# Side-chain replacements in a minibinder against a capsule polysaccharide biosynthesis protein

The target is a bacterial capsule polysaccharide biosynthesis protein. Its site is a broad surface of loops and neighbouring helices, mixing aromatic, aliphatic and charged side chains.

Target sequence: MTAVVAHDAGGAEILSSLLRRQGNGWRAHHLLVLEGPARCIFERKLGTVDSADLGSAVDRASSVLCGTGWQSVLEVQAIALARQQRKQSVAFLDHWVNYRERFQRNGKLDLPDEIRVGDAFAFERARAAFPQLPVTQVENPYFLDLQEQFAMQQPAAGRREELNFLYVCEPVREHALKQYGDERHWGYTEEDALRYFLDNVRVFGRPVGRILIRPHPAEQPCKYDAIAREYELPVSFSEGRELAAEIVDSDWLAGCNSMAMVMGLLAGRQVACCIPPGGPQCVLPQPEIRSLQAMVAGAAR

Starting minibinder, 72 residues: RRRRTRDLDGFVDDLYLEYIFFYSAKPNEDGLFILEASIESLERNFDPDNPRVVEALEFFQDERDAFLENNR

A model of the two together, with the target as the first chain:
């Protein structure tokens, strides 16, 4: 029996997908301890679930598998209780930053016996953060589920002459203004980035079939209409339909720092970061994300 | 001027994707901006009596309130 412990959404998505991927047999081998947002996430993935209290679950289990969290002590308490009972604990790290801090409470560091991560970038970061612990890389179960969902939506299509683009937008100026008092704090605006993409769309090397602009949920739908009219390009605007459907209909996903760009990579699409000169580096760690600046520089040679 | 109908499910999916990034990295002021913008956008763009909208609002409001409590 393994006690599976989750509170925060990142760990809950990973662990619920891990169990879902085992098929219906997981119930015979796992006890769940779910708090905060984890309960609804597990129910969405697995159907009706029963959550035990932490003490009862660890007592009945031979080992603990937990996520990590920022909003609760639950995961750290599970690690500590497993140690007290001389049982193995494994923590699955989500995301790519701030690893050691997840195991600190009131100045005390409570490390699991093993760290598990979902990709090679996370593996290198975790090895650096936890040099004394075993770190195991597996395929991220949450990302595997997403990849399968994308694959189910893929049309059986041959190679196309023209490129379809999905451009995902972010409210850069509003965030910069609110947090730093300067709309241009980051050295660019979302309008600068979109213009940079549209000005340079030819560097992608094939004719443009469609450019679908997807405004951020916080943005007005008409925000980019005037910019689009400046160009003789086949631009259209998303109505905010299912993101996965719009991604699979595209050859390239373009943006700046949106997590939708990671979804594009999971869907097997090409992804470009369109932060223009004067802006910062892309915050996303995936090396498959192409830099539009680098592509423009390469074309000028 | 063009009117565009917003699909609630796609809209909520986009907001949830950003929320996952916020909590996975570490909650901070940038993430609070995203949560508050998400709440305001749901309220502004959809019928507040729609059960699906109520569910989404309650989720993001609970997470915002948890962030604020943990950063007192």
């Amino acid at each position: 029996m393994t006690a599976v412990v989750a509170h925060d959404a990142g760990g809950a998505e990973i662990l619920s997908s891990l169990l879902r991927r085992q098929g219906n047999g997981w119930r015979a081998h796992h006890l769940l301890v779910l708090e905060g947002p984890a309960r609804c996430i597990f129910e969405r993935k697995l159907g009706t679930v029963d959550s035990a209290d932490l003490g009862s679950a660890v007592d009945r289990a031979s080992s603990v598998l937990c996520g990590t969290g920022w909003q609760s002590v639950l995961e750290v308490q599970a690690i500590a209780l497993a140690r007290q009972q001389r049982k193995q604990s494994v923590a699955f790290l989500d995301h790519w930053v701030n690893y050691r801090e997840r195991f600190q409470r009131n100045g005390k560091l409570d490390l699991p016996d093993e760290i598990r991560v979902g990709d090679a970038f996370a593996f290198e970061r975790a090895r650096a953060a936890f040099p004394q612990l075993p770190v195991t890389q597996v395929e991220n179960p949450y990302f595997l589920d997403l990849q399968e969902q994308f694959a189910m939506q893929q049309p059986a299509a041959g190679r196309r002459e023209e490129l379809n683009f999905l451009y995902v937008c972010e409210p850069v100026r509003e965030h910069a203004l609110k947090q730093y008092g300067d709309e241009r704090h980051w050295g660019y605006t979302e309008e600068d980035a979109l213009r940079y993409f549209l000005d340079n769309v030819r560097v992608f090397g094939r004719p443009v079939g469609r450019i679908l602009i997807r405004p951020h949920p916080a943005e007005q739908p008409c925000k980019y209409d005037a910019i689009a009219r400046e160009y003789e390009l086949p631009v259209s605007f998303s109505e905010g339909r299912e993101l996965a459907a719009e991604i699979v209909d595209s050859d390239w996903l373009a943006g700046c720092n949106s997590m939708a760009m990671v979804m594009g990579l999971l869907a097997g699409r090409q992804v470009a970061c369109c932060i223009p000169p004067g802006g910062p580096q892309c915050v996303l760690p995936q090396p498959e994300i192409r830099s539009l600046q680098a592509m423009v520089a390469g074309a000028a040679r | 001027r063009r009117r565009r109908t917003r699909d609630l499910d796609g809209f909520v999916d986009d907001l949830y994707l950003e929320y996952i990034f916020f909590y996975s990295a570490k909650p901070n002021e940038d993430g609070l901006f995203i949560l508050e913008a998400s709440i305001e956008s749901l309220e502004r763009n959809f019928d507040p009596d729609n059960p699906r909208v109520v569910e989404a609002l309650e989720f993001f409001q609970d997470e915002r309130d948890a962030f604020l409590e943990n950063n007192r």

All structures and binding effects here come from computation rather than experiment. Each design modifies the running best, initially the starting sequence, and is compared with it.

## 1. p.Tyr16Leu + p.Lys26Gly

Binder Tyr16, in helix 1, lies against target Glu13 and hydrogen-bonds to it. Binder Lys26, in the following loop, rests on target Trp70 and Asn98.

The modelled interface deteriorates, so the starting sequence stays. Leu16 has no stable partner, and Gly26 only grazes the lysine's former neighbours. Leucine cannot replace the tyrosine hydroxyl, while glycine removes a side chain and may loosen the loop. Either could be responsible.

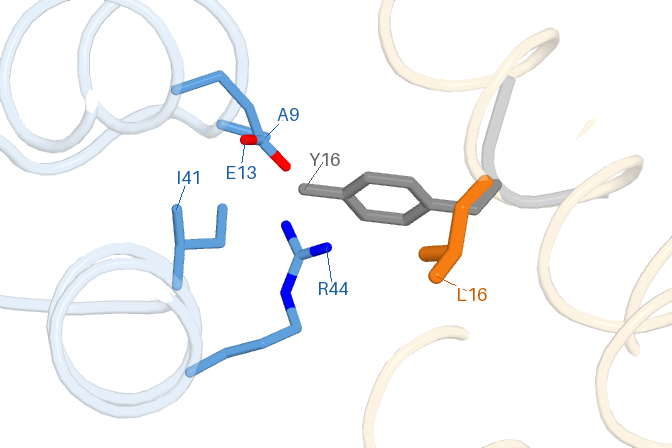
The p.Tyr16Leu replacement, with the old side chain gray, the new one orange, and target Ala9, Glu13, Ile41 and Arg44 blue. Dashes in these pictures mark polar contacts in a single prediction; the discussion ignores those that don't recur across predictions.

## 2. p.Ala25Phe + p.Gly31Leu + p.Ala66Glu

The binder's loop residue Ala25 hydrogen-bonds through its backbone to target Asn98. Gly31 in binder helix 2 has no lasting contact, and Ala66 in helix 3 just brushes target Gln71.

This design comes out ahead in the prediction and becomes the running best. Phe25 settles against target His95, Val97 and Val283, Leu31 skims target Gln71, and Glu66 hydrogen-bonds to target His7. Both the ring's hydrophobic packing and the new polar bond plausibly help, but their contributions cannot be separated.

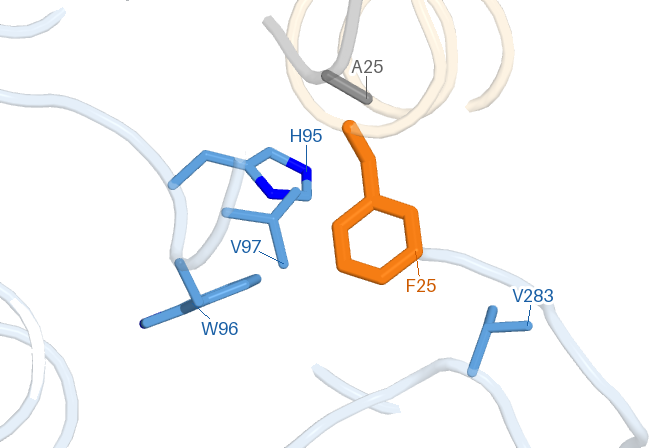
The p.Ala25Phe replacement beside target His95, Trp96, Val97 and Val283.

## 3. p.Gly10Val + p.Asp14Trp

In binder helix 1, Gly10 lightly contacts target Arg214, Gly240 and Arg241. Binder Asp14 forms a salt bridge with Arg214 and leans on target Pro217.

The predicted loss is large, and the pair is dropped. The binder shifts, bringing Val10 to target Gln149, Phe150, Ala244 and Met263, and Trp14 to target Pro217, Leu243, Ala260 and Met263. The salt bridge disappears, and binder Phe11 and Leu15 leave Pro217. The added bulk probably does not fit the original pose, and new hydrophobic contacts fail to compensate.

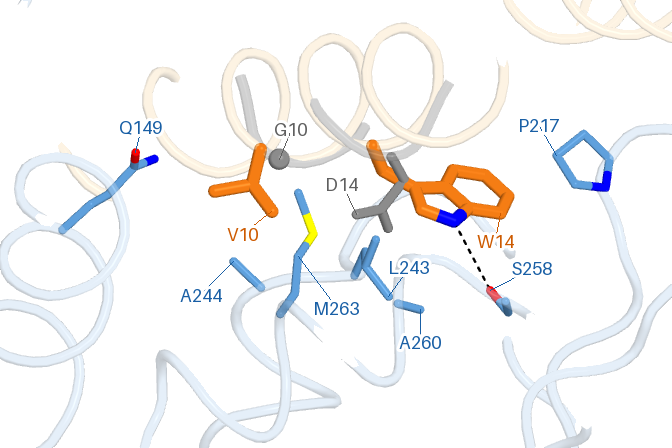
The p.Gly10Val + p.Asp14Trp replacements near target Gln149, Pro217, Leu243 and Met263, with the old binder laid onto the new pose.

## 4. p.Lys26Leu

In the running best, the binder's loop residue Lys26 has no persistent target contact.

Even so, the modelled interaction gets much weaker, and lysine stays. Leu26 only grazes target Asn98, while binder Tyr19 and Ile20 lose target Ala9 and binder Phe22 loses target His175. The lysine's own contacts do not explain this, although its charge may suit the surroundings.

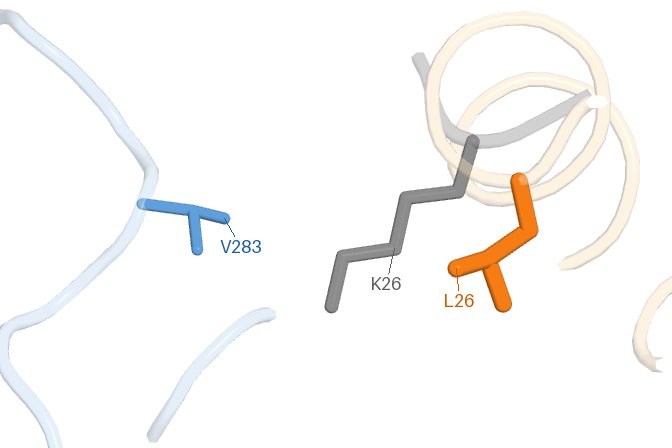
The p.Lys26Leu replacement near target Val283.

## 5. p.Tyr16Ile

Binder Tyr16 still rests against target Glu13 and hydrogen-bonds to it.

The design falls far behind in the prediction and is discarded. Ile16 makes no lasting contact, and the bond from binder Ser24 to target Asp94 also goes. Neither isoleucine nor leucine engages Glu13, suggesting that this position needs tyrosine's reach and hydroxyl more than simple hydrophobicity.

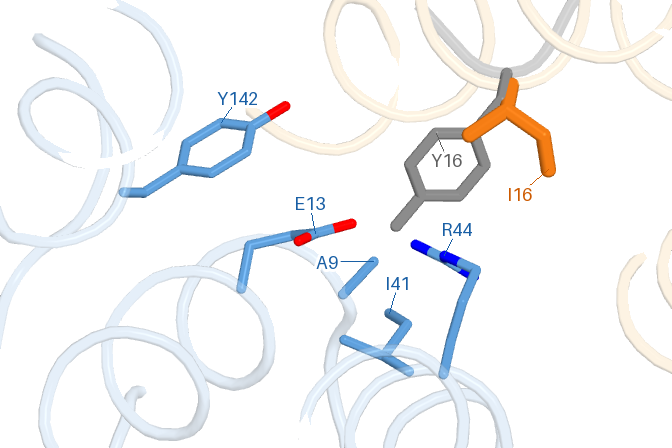
The p.Tyr16Ile replacement among target Ala9, Glu13, Ile41, Arg44 and Tyr142.

## 6. p.Asp7Arg + p.Gly10Ala

Asp7, in the binder's N-terminal loop, sits at the fringe of target Glu239, Gly240 and Arg241. Binder Gly10 makes glancing contact with target Arg214, Gly240 and Arg241.

The modelled interface improves, and both replacements carry forward. Arg7 lies against Gly240, Ala10 remains in light contact, and binder Arg6 gains a hydrogen bond to the backbone of target Glu219. Removing a negative charge near Glu239 may help, and alanine may steady the helix without valine's bulk. Neither effect is isolated.

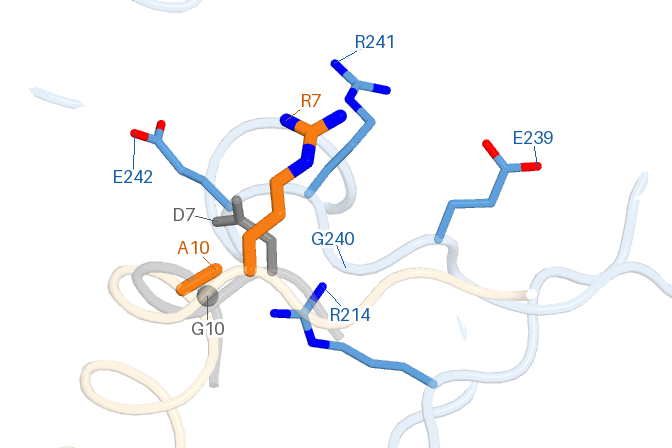
The p.Asp7Arg + p.Gly10Ala replacements beside target Arg214 and Glu239 through Glu242.

## 7. p.Arg1Tyr + p.Arg6Tyr + p.Arg44Met

In the binder's N-terminal loop, Arg1 brushes target Cys222 and Asp225, while Arg6 contacts target Pro221 and bonds to the backbone of target His216 and Glu219. Binder Arg44, in helix 2, bonds to the backbone of target Ala218.

A predicted loss leaves the running best unchanged. Tyr1 and Met44 find no stable partners, and Tyr6 lies on target Gly240 instead. Arginine donates hydrogen bonds readily to backbone carbonyls, so losing that hold on this target loop is a likely cause.

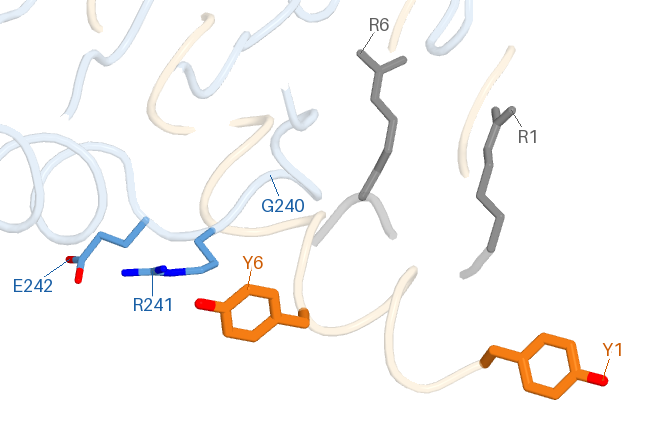
The p.Arg1Tyr + p.Arg6Tyr replacements and target Gly240, Arg241 and Glu242, with the old binder laid onto the new pose.

## 8. p.Phe11Val + p.Phe22Ser + p.Asp30Met

In binder helix 1, Phe11 rests on target Pro217 and Phe22 has no regular partner. Binder Asp30, in helix 2, touches and hydrogen-bonds to target His175.

The modelled interaction gets weaker, so none is kept. Val11 retains Pro217, Ser22 stays unengaged, and Met30 lies along target His175, Lys178 and Gln179 without the hydrogen bond. That missing bond could matter, as could removing aromatic rings that may support the binder's fold.

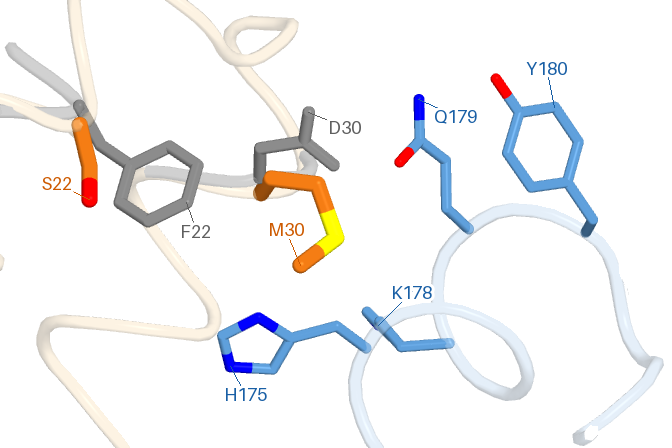
The p.Phe22Ser + p.Asp30Met replacements with target His175, Lys178, Gln179 and Tyr180.

## 9. p.Asn28Pro

Binder Asn28, at the start of helix 2, only just reaches target Trp70.

Proline brings a predicted gain and joins the running best. It sits against target Trp70 and Asn98. Elsewhere, binder Phe21 leaves target Leu284 and picks up target Gly10, Ile14 and Asp94. Proline suits helix starts and stacks well against aromatic rings, so it probably adds both rigidity and fit.

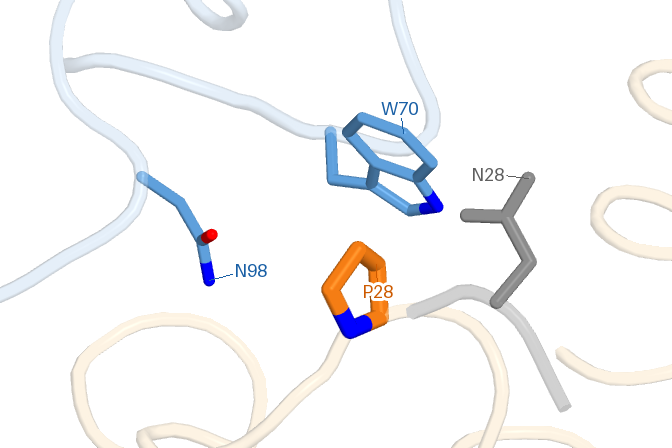
The p.Asn28Pro replacement beside target Trp70 and Asn98, with the old binder laid onto the new pose.

## 10. p.Lys26Tyr

Binder Lys26 now forms a salt bridge with target Glu170, lies against target Asn257 and bonds to that residue's backbone. Its own backbone bonds to target Asn98.

The modelled interface deteriorates sharply, and lysine is retained. Tyr26 keeps only a faint contact with Asn257. Like glycine and leucine, tyrosine lacks a positive charge, which may be what this position needs even when no stable salt bridge appears.

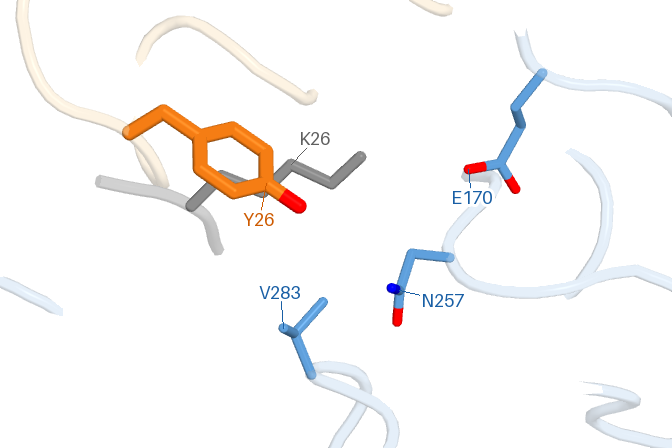
The p.Lys26Tyr replacement near target Glu170, Asn257 and Val283.

## 11. p.Ile20Asn + p.Pro28Ile + p.Asp30Tyr

Binder Ile20, in helix 1, contacts target Ala9. In binder helix 2, Pro28 meets target Trp70 and Asn98, while Asp30 touches target His175 and Tyr180, hydrogen-bonding to the latter.

This combination comes out far behind in the prediction and is set aside. Asn20 keeps Ala9, Ile28 keeps only Trp70, and Tyr30 stays on His175 but exchanges Tyr180 for a bond to the backbone of target Pro171. Lost proline rigidity, polarity beside Ala9 and extra bulk at position 30 are all possible causes.

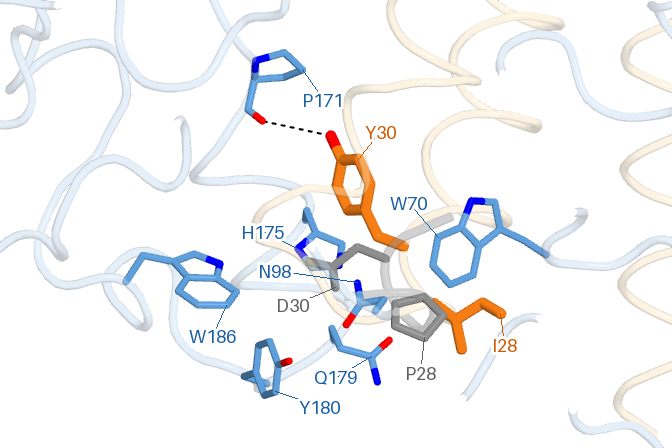
The p.Pro28Ile + p.Asp30Tyr replacements among target Trp70, Asn98, Pro171, His175 and Tyr180.

## 12. p.Leu15Ile + p.Glu18Asn + p.Phe21Ser

Along binder helix 1, Leu15 touches target Pro217, Glu18 hydrogen-bonds to target His216, and Phe21 nestles among target Gly10, Ile14, Asp94, His95 and Tyr142.

The result is a large predicted loss, and the running best stands. Ile15 and Asn18 preserve their predecessors' contacts, but Ser21 reaches only target Met259. The vacated aromatic pocket is the leading suspect, although the other replacements may contribute.

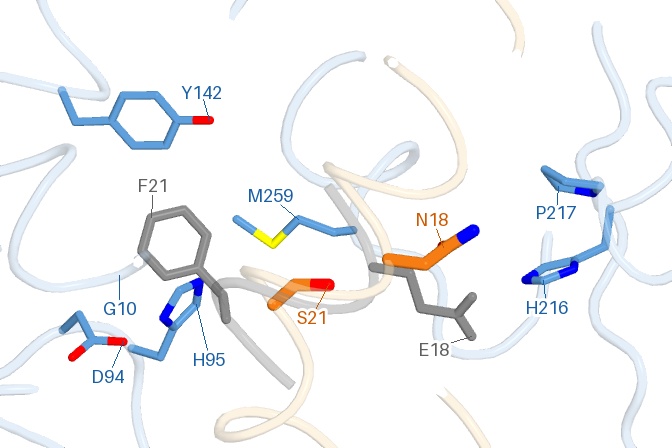
The p.Glu18Asn + p.Phe21Ser replacements with target Asp94, His95, Tyr142, His216 and Met259.

## 13. p.Val12Leu

Binder Val12, in helix 1, has no sustained contact with the target.

With leucine the modelled interaction gets weaker, so valine stays. Leu12 is equally unengaged, but binder Arg4 loses its salt bridge to target Asp225, and binder Phe21 leaves target Gly10 and Ile14. The effect seems indirect, perhaps through altered packing within the binder.

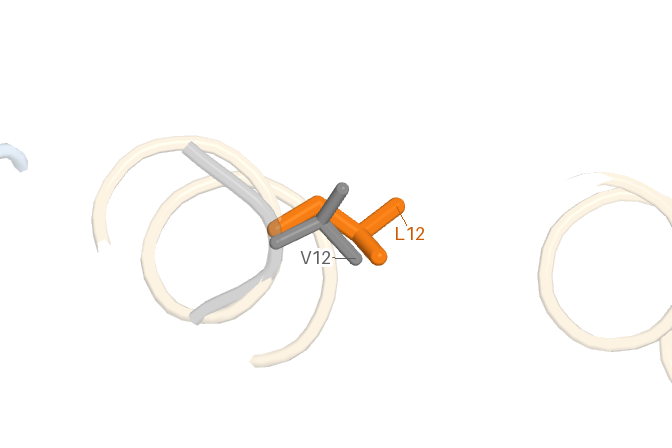
The p.Val12Leu replacement, with no target residue close enough to be drawn.

## 14. p.Glu29Lys

Binder Glu29, in helix 2, hydrogen-bonds through its backbone to target Gln179.

The prediction is essentially unchanged, and the replacement is not adopted. Lys29 rests against target Tyr180 instead. Tolerance of a charge reversal suggests that charge matters little here.

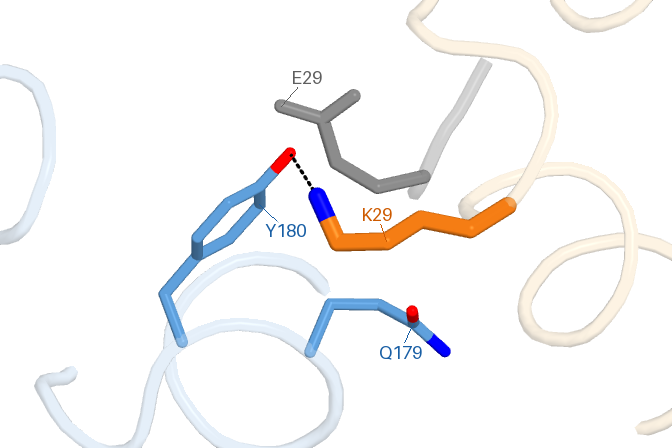
The p.Glu29Lys replacement beside target Gln179 and Tyr180.

## 15. p.Arg44Thr

Binder Arg44 reaches from helix 2 to hydrogen-bond with the backbone of target Ala218.

The modelled interface deteriorates, and arginine remains. Thr44 has no stable contact, and binder Phe21 loses target Gly10, Ile14 and Asp94. Threonine is probably too short and the earlier methionine lacks a donor, so both point to a need for a long hydrogen-bond donor.

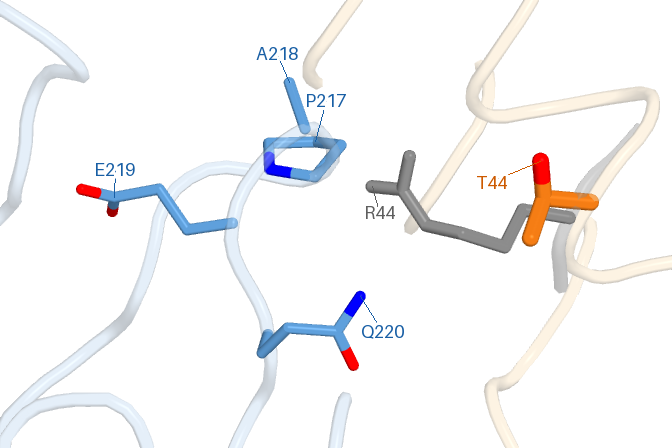
The p.Arg44Thr replacement near target Pro217, Ala218, Glu219 and Gln220.

## What this target wants from a binder

The overall best is design 9, carrying p.Asp7Arg + p.Gly10Ala + p.Ala25Phe + p.Asn28Pro + p.Gly31Leu + p.Ala66Glu. It comes out far ahead of the start in the prediction, with a confidently modelled interface.

Final sequence: RRRRTRRLDAFVDDLYLEYIFFYSFKPPEDLLFILEASIESLERNFDPDNPRVVEALEFFQDERDEFLENNR

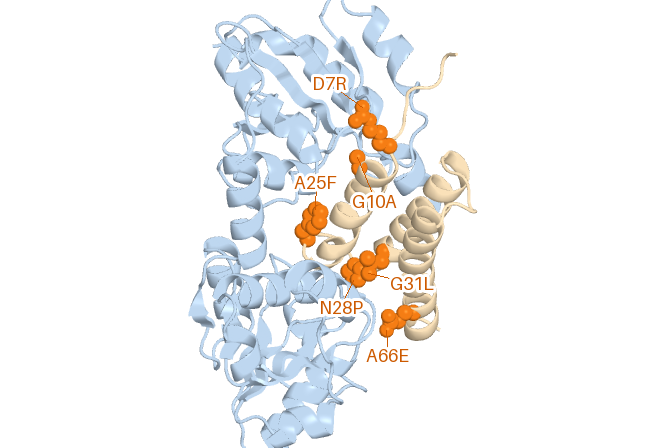
The final complex, with the target pale blue, the binder pale orange and side chains that differ from the start as orange spheres.

Along binder helix 1, the predictions favor matched polar groups beside hydrophobic packing: Asp14 with target Arg214, Tyr16 with target Glu13, and aromatic Phe21 near target His95 and Tyr142. Binder Phe11 and Leu15 cover target Pro217, while binder Arg6 and Arg44 supply long donors to the surrounding target backbone.

Around the binder's central loop, they favor positive Lys26 near target Glu170 and rigid Pro28 against target Trp70, each supported by single replacements. Binder Phe25, finally lying against target Trp96, Met259, Val283 and Leu284, is favored as a group with binder Leu31 and Glu66.

The predictions disfavor adding bulk at binder positions 10 and 14 together, aliphatic residues at 16, uncharged residues at 26 and a short side chain at 44. Position 29 tolerates a charge reversal, but even a conservative replacement without target contact, such as leucine at 12, can bring a predicted loss.